# Substitutions in a nanobody designed against a DUF6950 protein

The target is the DUF6950 domain-containing protein from Methylocella silvestris.

Target sequence: MTLEDYLRAAAARPFRWGECDCCLFVADWIKAVHGFDVANGWRGAYSDERGARRALVMSGGLVRLMSLRMQAHGLAPTDTPRPGDIGVVEATAGATAAIRGGRGWICKTPEGIGASPFRVIGAWSI

Starting nanobody, numbered sequentially rather than by an antibody scheme: QVQLVESGGGLVQAGGSLRLSCAASGRTSSIYSVGWFRQAQGKEREFVATIIFLAEVSYYTNSVKGRFTISRDDATNTVYLQMNSLKPEDTAIYYCAASRSYIWNNSGTPSGYDYWGQGTQVTVSS

Predicted structure:
């Protein structure tokens, strides 16, 4: 599945916490590429923003959670992310999971899917 | 503001090719995507293709996928639509449109675009 095909499908899905949100958007892309689920145990574990934030705090924050999950699945960190790689970026509302585009970072938000030159906090090759 | 000027339209035999250009001027740094729409006589304006600048991905309506290619030249602020294997049903006025939103739930609706060109006629003879 190409990144373009994935993004088209993801844009058609409504944003829903615990089903199709900013983190699961990235996890679903990894699953499409590699077949394993880095979000195992998180799907359906929360149903709103407050629940999602609580779960992230209990996990030590998004960056730490992503680092542990990427390491557990053998996905190496990278300083030079390429299109289709993934990361954690500094969005307006805080740390957010994202997919690397050609020149920017792609996020799924309640308003939709968008791309911006967000500052990367950490990135991994997939 | 932003001005868009289409060029490259004309009359072509079925099976032929044309390349449309959409040249942007003004405050172009506020533009995140450019799309092509077309309107045949007596019909509603319909989505053809879009390119999302920062993501560097492109989307196409099904009837043109594989025949049309959208591309961008950053240096000249110009977006191109290469149209190959043209059919009489591709006959329409082609409009380029630009969006100031980095959110692109690419439903392909005209309401998602802030600036519009004047259109260029493409006529494909049988």

All structures and binding effects described here are computed predictions, not experimental measurements.

## 1. Ile103→Pro

Ile103, in the binder's CDR3 loop, rests against target Glu111, Gly112 and Ile113. Replacing it with proline sends predicted binding sharply downward, so the starting design remains the parent, the best design so far and the base for the next variant.

The variant cannot be placed on the target with confidence, leaving no contacts to interpret. Proline restricts the backbone and may distort a stretch that runs alongside a target strand.

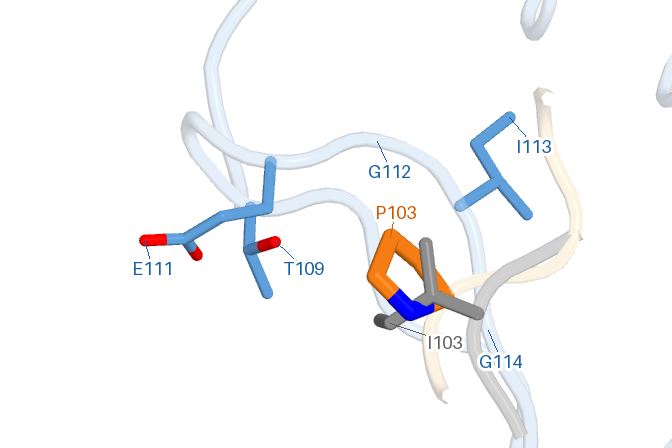
Ile103→Pro near target Glu111, Gly112 and Ile113, with the old side chain gray, the new one orange and target residues blue. Only one of the repeated predictions is pictured each time, with dashes for its possible hydrogen bonds; the description keeps to bonds found in a majority of the models.

## 2. Gly108→Phe

Gly108, also in CDR3, makes no consistent contact with the target. With phenylalanine introduced, predicted affinity rises, and this variant becomes the parent.

Phe108 lies against Arg8 on a target helix. Elsewhere, binder Tyr59 and Asn105 gain hydrogen bonds to the backbone of target Glu4 and Ala11, respectively, while binder Ser58 loses its bond to Glu4. Aromatic rings pack well on arginine, so the new contact plausibly drives the gain.

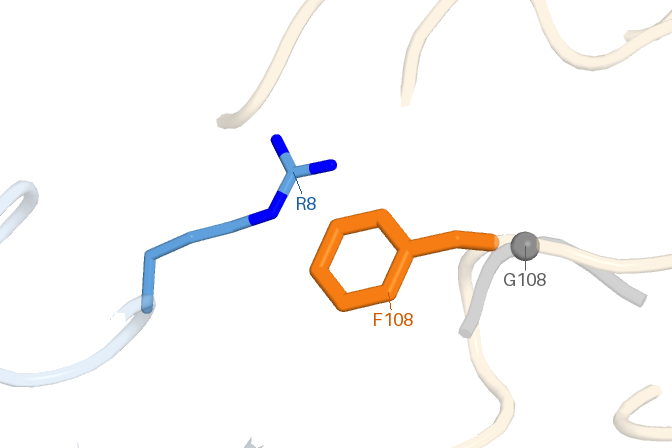
Gly108→Phe beside target Arg8.

## 3. Val57→Leu

In the parent, Val57 of the CDR2 loop touches Glu4 on the target helix. Under Val57→Leu, the modelled interface becomes weaker, and valine stays.

Leucine keeps the Glu4 contact and also reaches target Leu7, so the contacts do not explain the decline. Touching more of the target need not mean fitting it better.

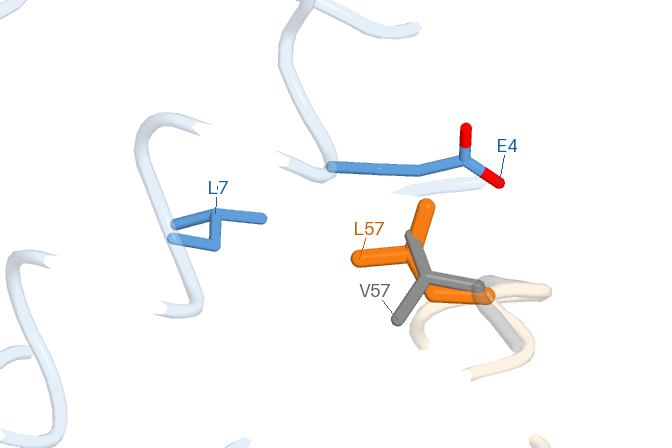
Val57→Leu with target Glu4 and Leu7.

## 4. Leu54→Arg

Leu54 in CDR2 forms backbone hydrogen bonds with target Arg103 and Gly104 and packs against target Ala115 and Ser116. The predicted verdict on the arginine variant is a severely impaired binder, and the parent stands.

Arg54 retains those bonds, adds another to target Gly102, and contacts target Ala115 and Pro117. Since the backbone pairing survives, the side chain is the likely problem: it puts a long, positively charged group into a site that suits leucine, near the target's own positive Arg103.

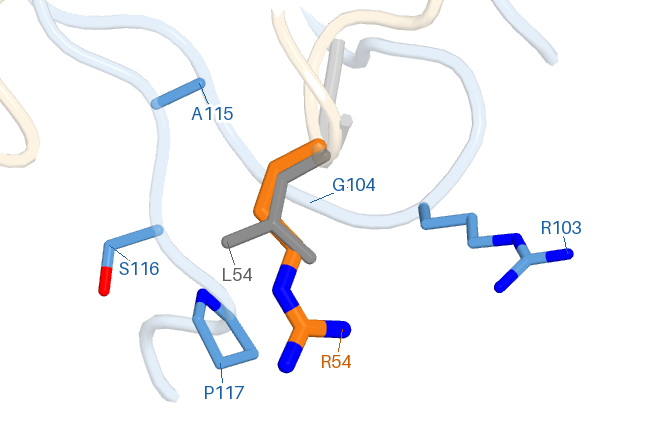
Leu54→Arg among target Arg103, Gly104, Ala115, Ser116 and Pro117.

## 5. Phe108→Lys

Binder Phe108 provides the CDR3 contact with target Arg8. Substituting lysine moves computed binding steeply downward, and phenylalanine is kept.

No reliable bound arrangement emerges. A reasonable inference is that lysine both removes the ring's packing and brings a positive charge toward an arginine that repels it.

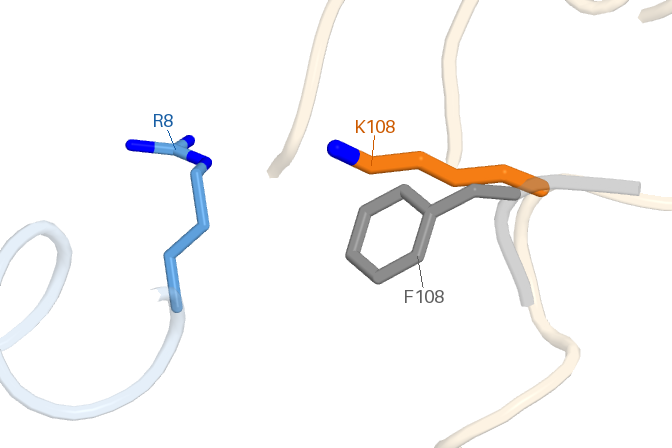
Phe108→Lys next to target Arg8.

## 6. Ala55→Leu

Ala55 in CDR2 pairs its backbone with that of target Gly102 and sits against target Ile106. With leucine in its place, predicted affinity falls a long way, so alanine remains.

The modelled complex is too uncertain to supply contacts. A larger hydrophobic group might seem a good partner for isoleucine, but where the backbones approach so closely there is probably little room beyond a methyl group.

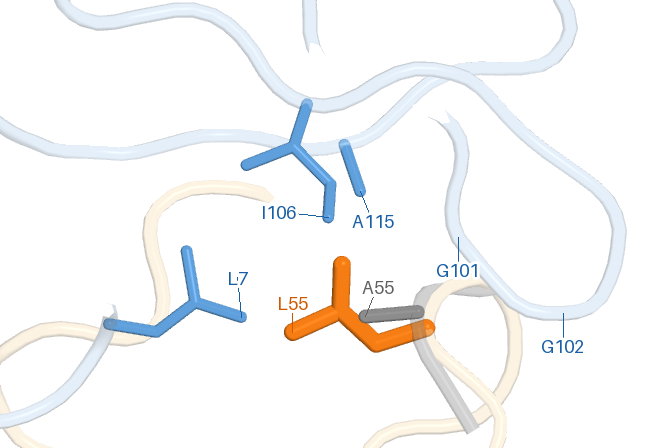
Ala55→Leu with target Leu7, Gly102, Ile106 and Ala115.

## 7. Ile103→Phe

Binder Ile103 still lies across target Glu111, Gly112 and Ile113. Under Ile103→Phe, the interface is expected to be neither appreciably stronger nor weaker, and the parent is unchanged.

The ring covers the same target residues. Its binder neighbour Tyr102 gains contact with target Ser116 but loses its backbone bond to target Ala115. Position 103 appears to accept sizeable hydrophobic side chains of quite different shapes.

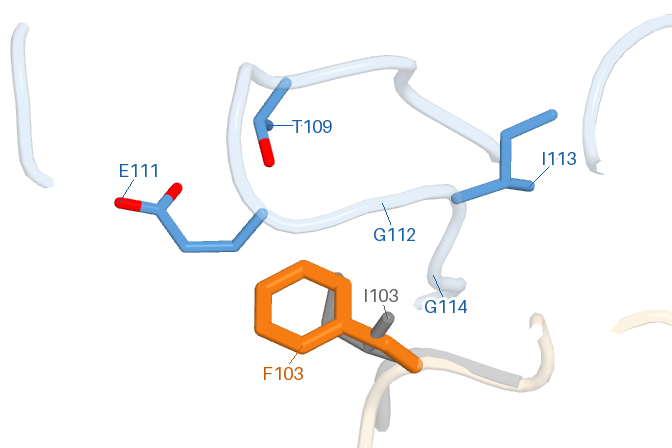
Ile103→Phe alongside target Glu111, Gly112 and Ile113.

## 8. Tyr102→Asp

Tyr102 in CDR3 leans on target Gly114 and bonds, backbone to backbone, with target Ala115. The aspartate variant is predicted to be a roughly equivalent binder and is not carried forward.

Asp102 preserves the backbone bond and exchanges the Gly114 packing for a hydrogen bond to target Ser116. Either these changes offset each other, or the ring contributes little.

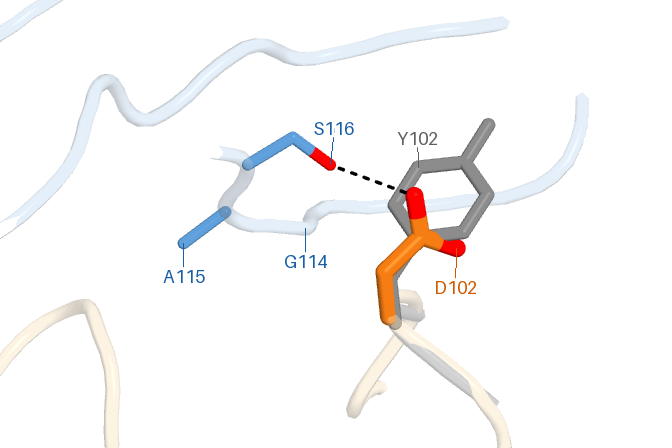
Tyr102→Asp with target Gly114, Ala115 and Ser116.

## 9. Tyr102→Ser

The same binder tyrosine, packed on target Gly114 and bonded to target Ala115, now becomes serine. The predicted direction for binding is upward, making this the new parent.

Ser102 keeps only the backbone bond to Ala115, so no added contact accounts for the gain. Perhaps a small, neutral residue sits beside the strand more easily than a bulky ring or a charged group.

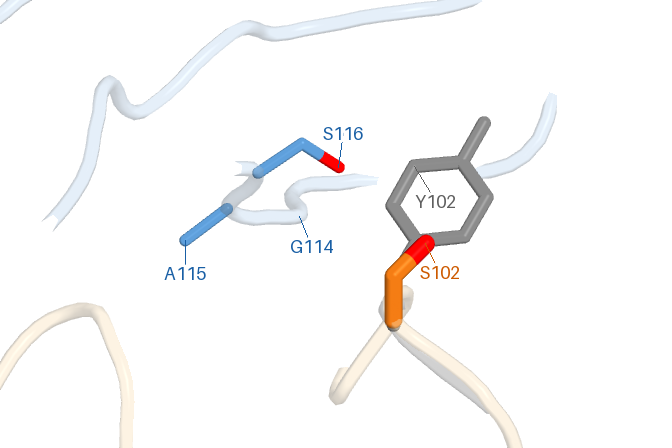
Tyr102→Ser beside target Gly114, Ala115 and Ser116.

## 10. Asn105→Ser

Asn105 in CDR3 hydrogen-bonds to the backbone of target Ala11 and Ile113 and rests on target Gly112. With serine introduced, computed affinity drops sharply, and this parent keeps its asparagine.

Ser105 only grazes target Ala11, Glu111, Gly112 and Ile113. The shorter side chain apparently cannot span the same gap, and in this parent, with bulky Trp104 next to it, nothing seems to compensate.

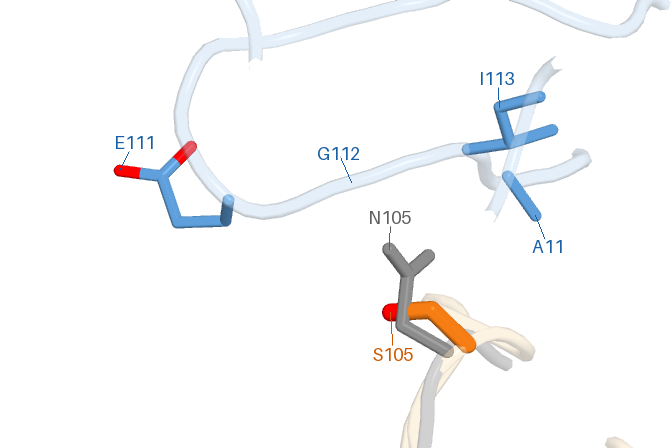
Asn105→Ser near target Ala11, Glu111, Gly112 and Ile113.

## 11. Trp104→Ile

Trp104 in CDR3 spreads over target Ile106, Ile113, Gly114 and Ala115, and its backbone pairs with Ile113. Under Trp104→Ile, the modelled interface becomes stronger, and the variant takes over as parent.

Ile104 holds the backbone bond but packs on target Leu7 instead. Binder Ser102 trades its backbone pairing with Ala115 for a side-chain bond to that residue's backbone, and binder Ile103 loses contact with Ile113. Despite the narrower coverage, a compact aliphatic group may fit better between the target's helix and strand.

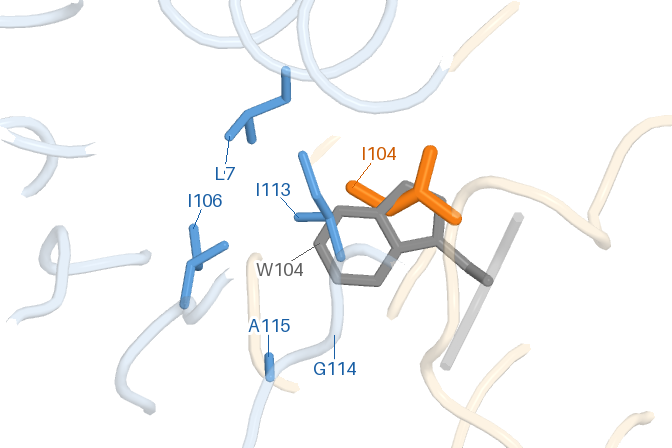
Trp104→Ile among target Leu7, Ile106, Ile113, Gly114 and Ala115.

## 12. Glu56→Asp

Glu56 in CDR2 lies against the target loop at Gly102 and Arg103. The computed verdict on the shorter acid is an essentially equivalent binder, so glutamate stays.

Asp56 still touches Gly102 and forms a salt bridge with Arg103 and a hydrogen bond to its backbone. Binder Leu54 also gains a backbone bond to Gly102. These additions bring no clear benefit, possibly because polar groups must give up bonds to water to make them.

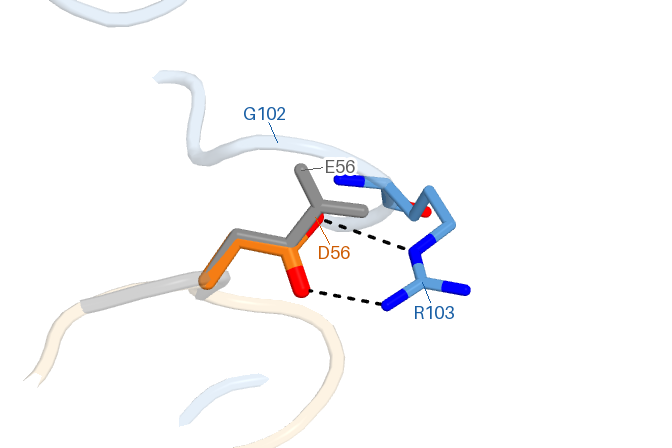
Glu56→Asp with target Gly102 and Arg103.

## 13. Leu54→Thr

Binder Leu54 links the target loop at Arg103 and Gly104 with the strand at Ala115 and Ser116. Threonine takes predicted binding far downward, and leucine is retained.

Thr54 preserves these contacts and adds a hydrogen bond to the Ala115 backbone, so the loss is not evident from its partners. A shorter, more polar side chain probably fills the site less well.

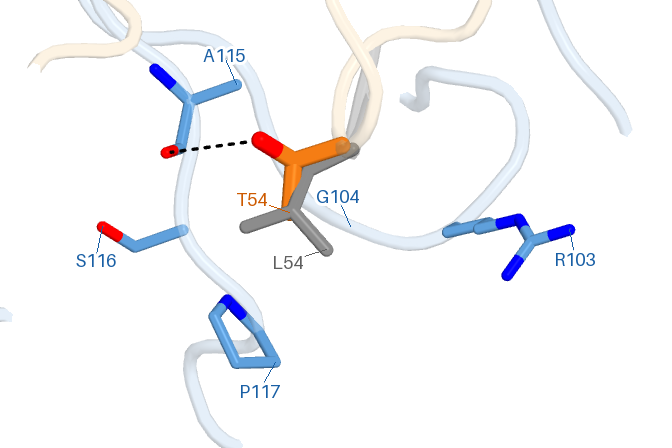
Leu54→Thr near target Arg103, Gly104, Ala115 and Ser116.

## 14. Asn105→Ser

In the current parent, binder Asn105 bonds to the backbone of target Ala11 and Ile113 and packs against target Ala11 and Gly112. With serine introduced here, predicted affinity rises, and the variant becomes the parent.

Ser105 has no lasting target contact, while binder Leu54 gains a backbone bond to target Gly102. The same substitution is strongly unfavorable in variant 10, and the two parents differ only by Trp104→Ile. Isoleucine may let the loop settle so that asparagine is no longer useful. A substitution's effect can reverse when its neighbour changes.

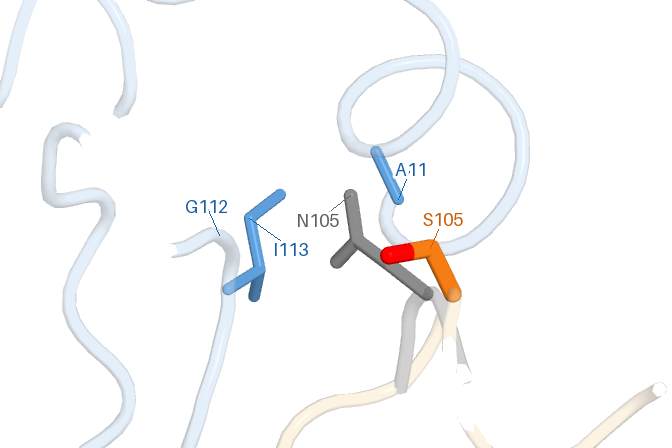
Asn105→Ser with target Ala11, Gly112 and Ile113.

## 15. Phe108→His

Binder Phe108 continues to rest on target Arg8. Under Phe108→His, the interface is predicted to become much weaker, and phenylalanine stays.

Histidine also packs on Arg8 and even hydrogen-bonds to it. The likely difference is that its smaller, more polar ring offers arginine a poorer surface, which the hydrogen bond does not make up for.

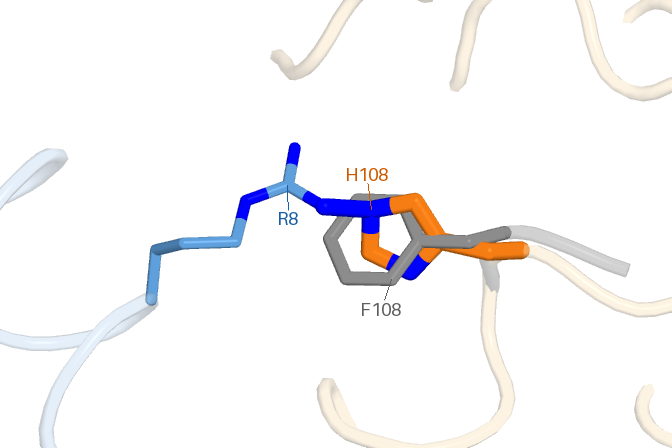
Phe108→His beside target Arg8.

## 16. Ile103→Ser

Binder Ile103 now packs only against target Gly112. The serine variant is computed to be a greatly impaired binder and is set aside.

Ser103 merely brushes target Ile113 and Gly114. Binder Tyr60 and Ser102 gain bonds through their backbones to target Arg8 and Ala115, respectively, and binder Ile104 gains packing on Ile113. However, binder Leu54 loses its bond to target Gly102 and its contact with target Pro117. Hydrophobic bulk at position 103 may therefore help seat the whole binder.

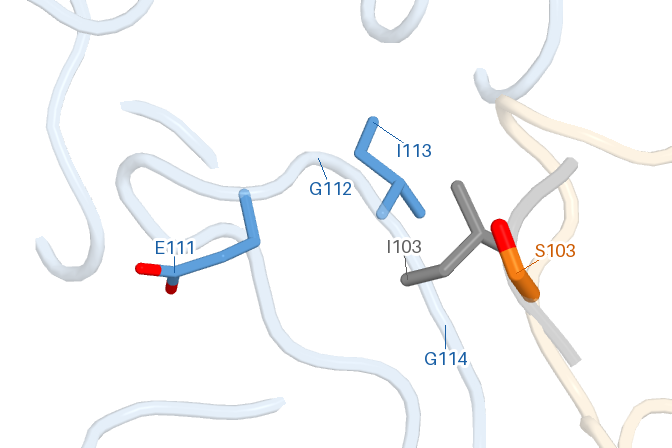
Ile103→Ser alongside target Glu111, Gly112, Ile113 and Gly114.

## 17. Leu54→Pro

Binder Leu54 pairs with the backbone of target Gly102, Arg103 and Gly104 and packs on target Arg103, Ala115, Ser116 and Pro117. Proline sends expected binding steeply downward, and the parent stands.

Pro54 loses the Gly102 bond and the packing on Arg103 and Pro117. Other contacts shift: binder Tyr32 meets Ser116, binder Ile103 reaches target Glu111, binder Ser102 holds Ala115 by backbone pairing alone, and binder Ile104 leaves target Leu7. Proline probably lacks the reach to fill leucine's site.

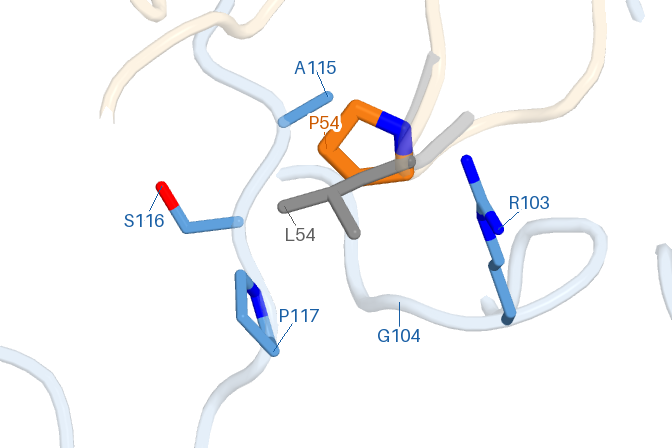
Leu54→Pro among target Arg103, Gly104, Ala115, Ser116 and Pro117.

## The final design and what the predictions favor

The best design carries Tyr102→Ser/Trp104→Ile/Asn105→Ser/Gly108→Phe. It is predicted to bind far better than the starting nanobody, with a confidently modelled interface.

Final sequence: QVQLVESGGGLVQAGGSLRLSCAASGRTSSIYSVGWFRQAQGKEREFVATIIFLAEVSYYTNSVKGRFTISRDDATNTVYLQMNSLKPEDTAIYYCAASRSSIISNSFTPSGYDYWGQGTQVTVSS

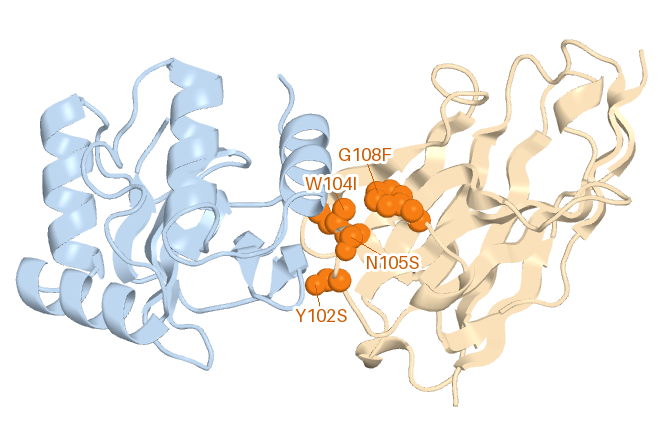
The whole final complex, with the target pale blue, the binder pale orange and side chains that differ from the start as orange spheres.

The predictions favor a binder that hydrogen-bonds to the target's backbone and surrounds those bonds with well-fitted hydrophobic groups. In CDR2, Leu54 and a small Ala55 hold the target loop from Gly102 to Gly104. Binder Glu56 and framework Asp74 form salt bridges with target Arg103, and either acid serves at position 56.

Along the target strand from Gly112 to Ala115, the predictions favor a small, neutral serine at binder position 102, hydrophobic bulk at 103, and isoleucine over tryptophan at 104. Serine at 105 is favored beside Ile104 but not beside Trp104. On the target helix, binder Val57 and Tyr59 meet Glu4, Ile104 meets Leu7, and Phe108 offers Arg8 a nonpolar aromatic face.

The predictions disfavor proline or polar replacements at binder positions 54 and 103, enlargement to leucine at 55 or 57, and lysine or histidine at 108. Against this target, they generally reward a well-fitting side chain more than an extra hydrogen bond.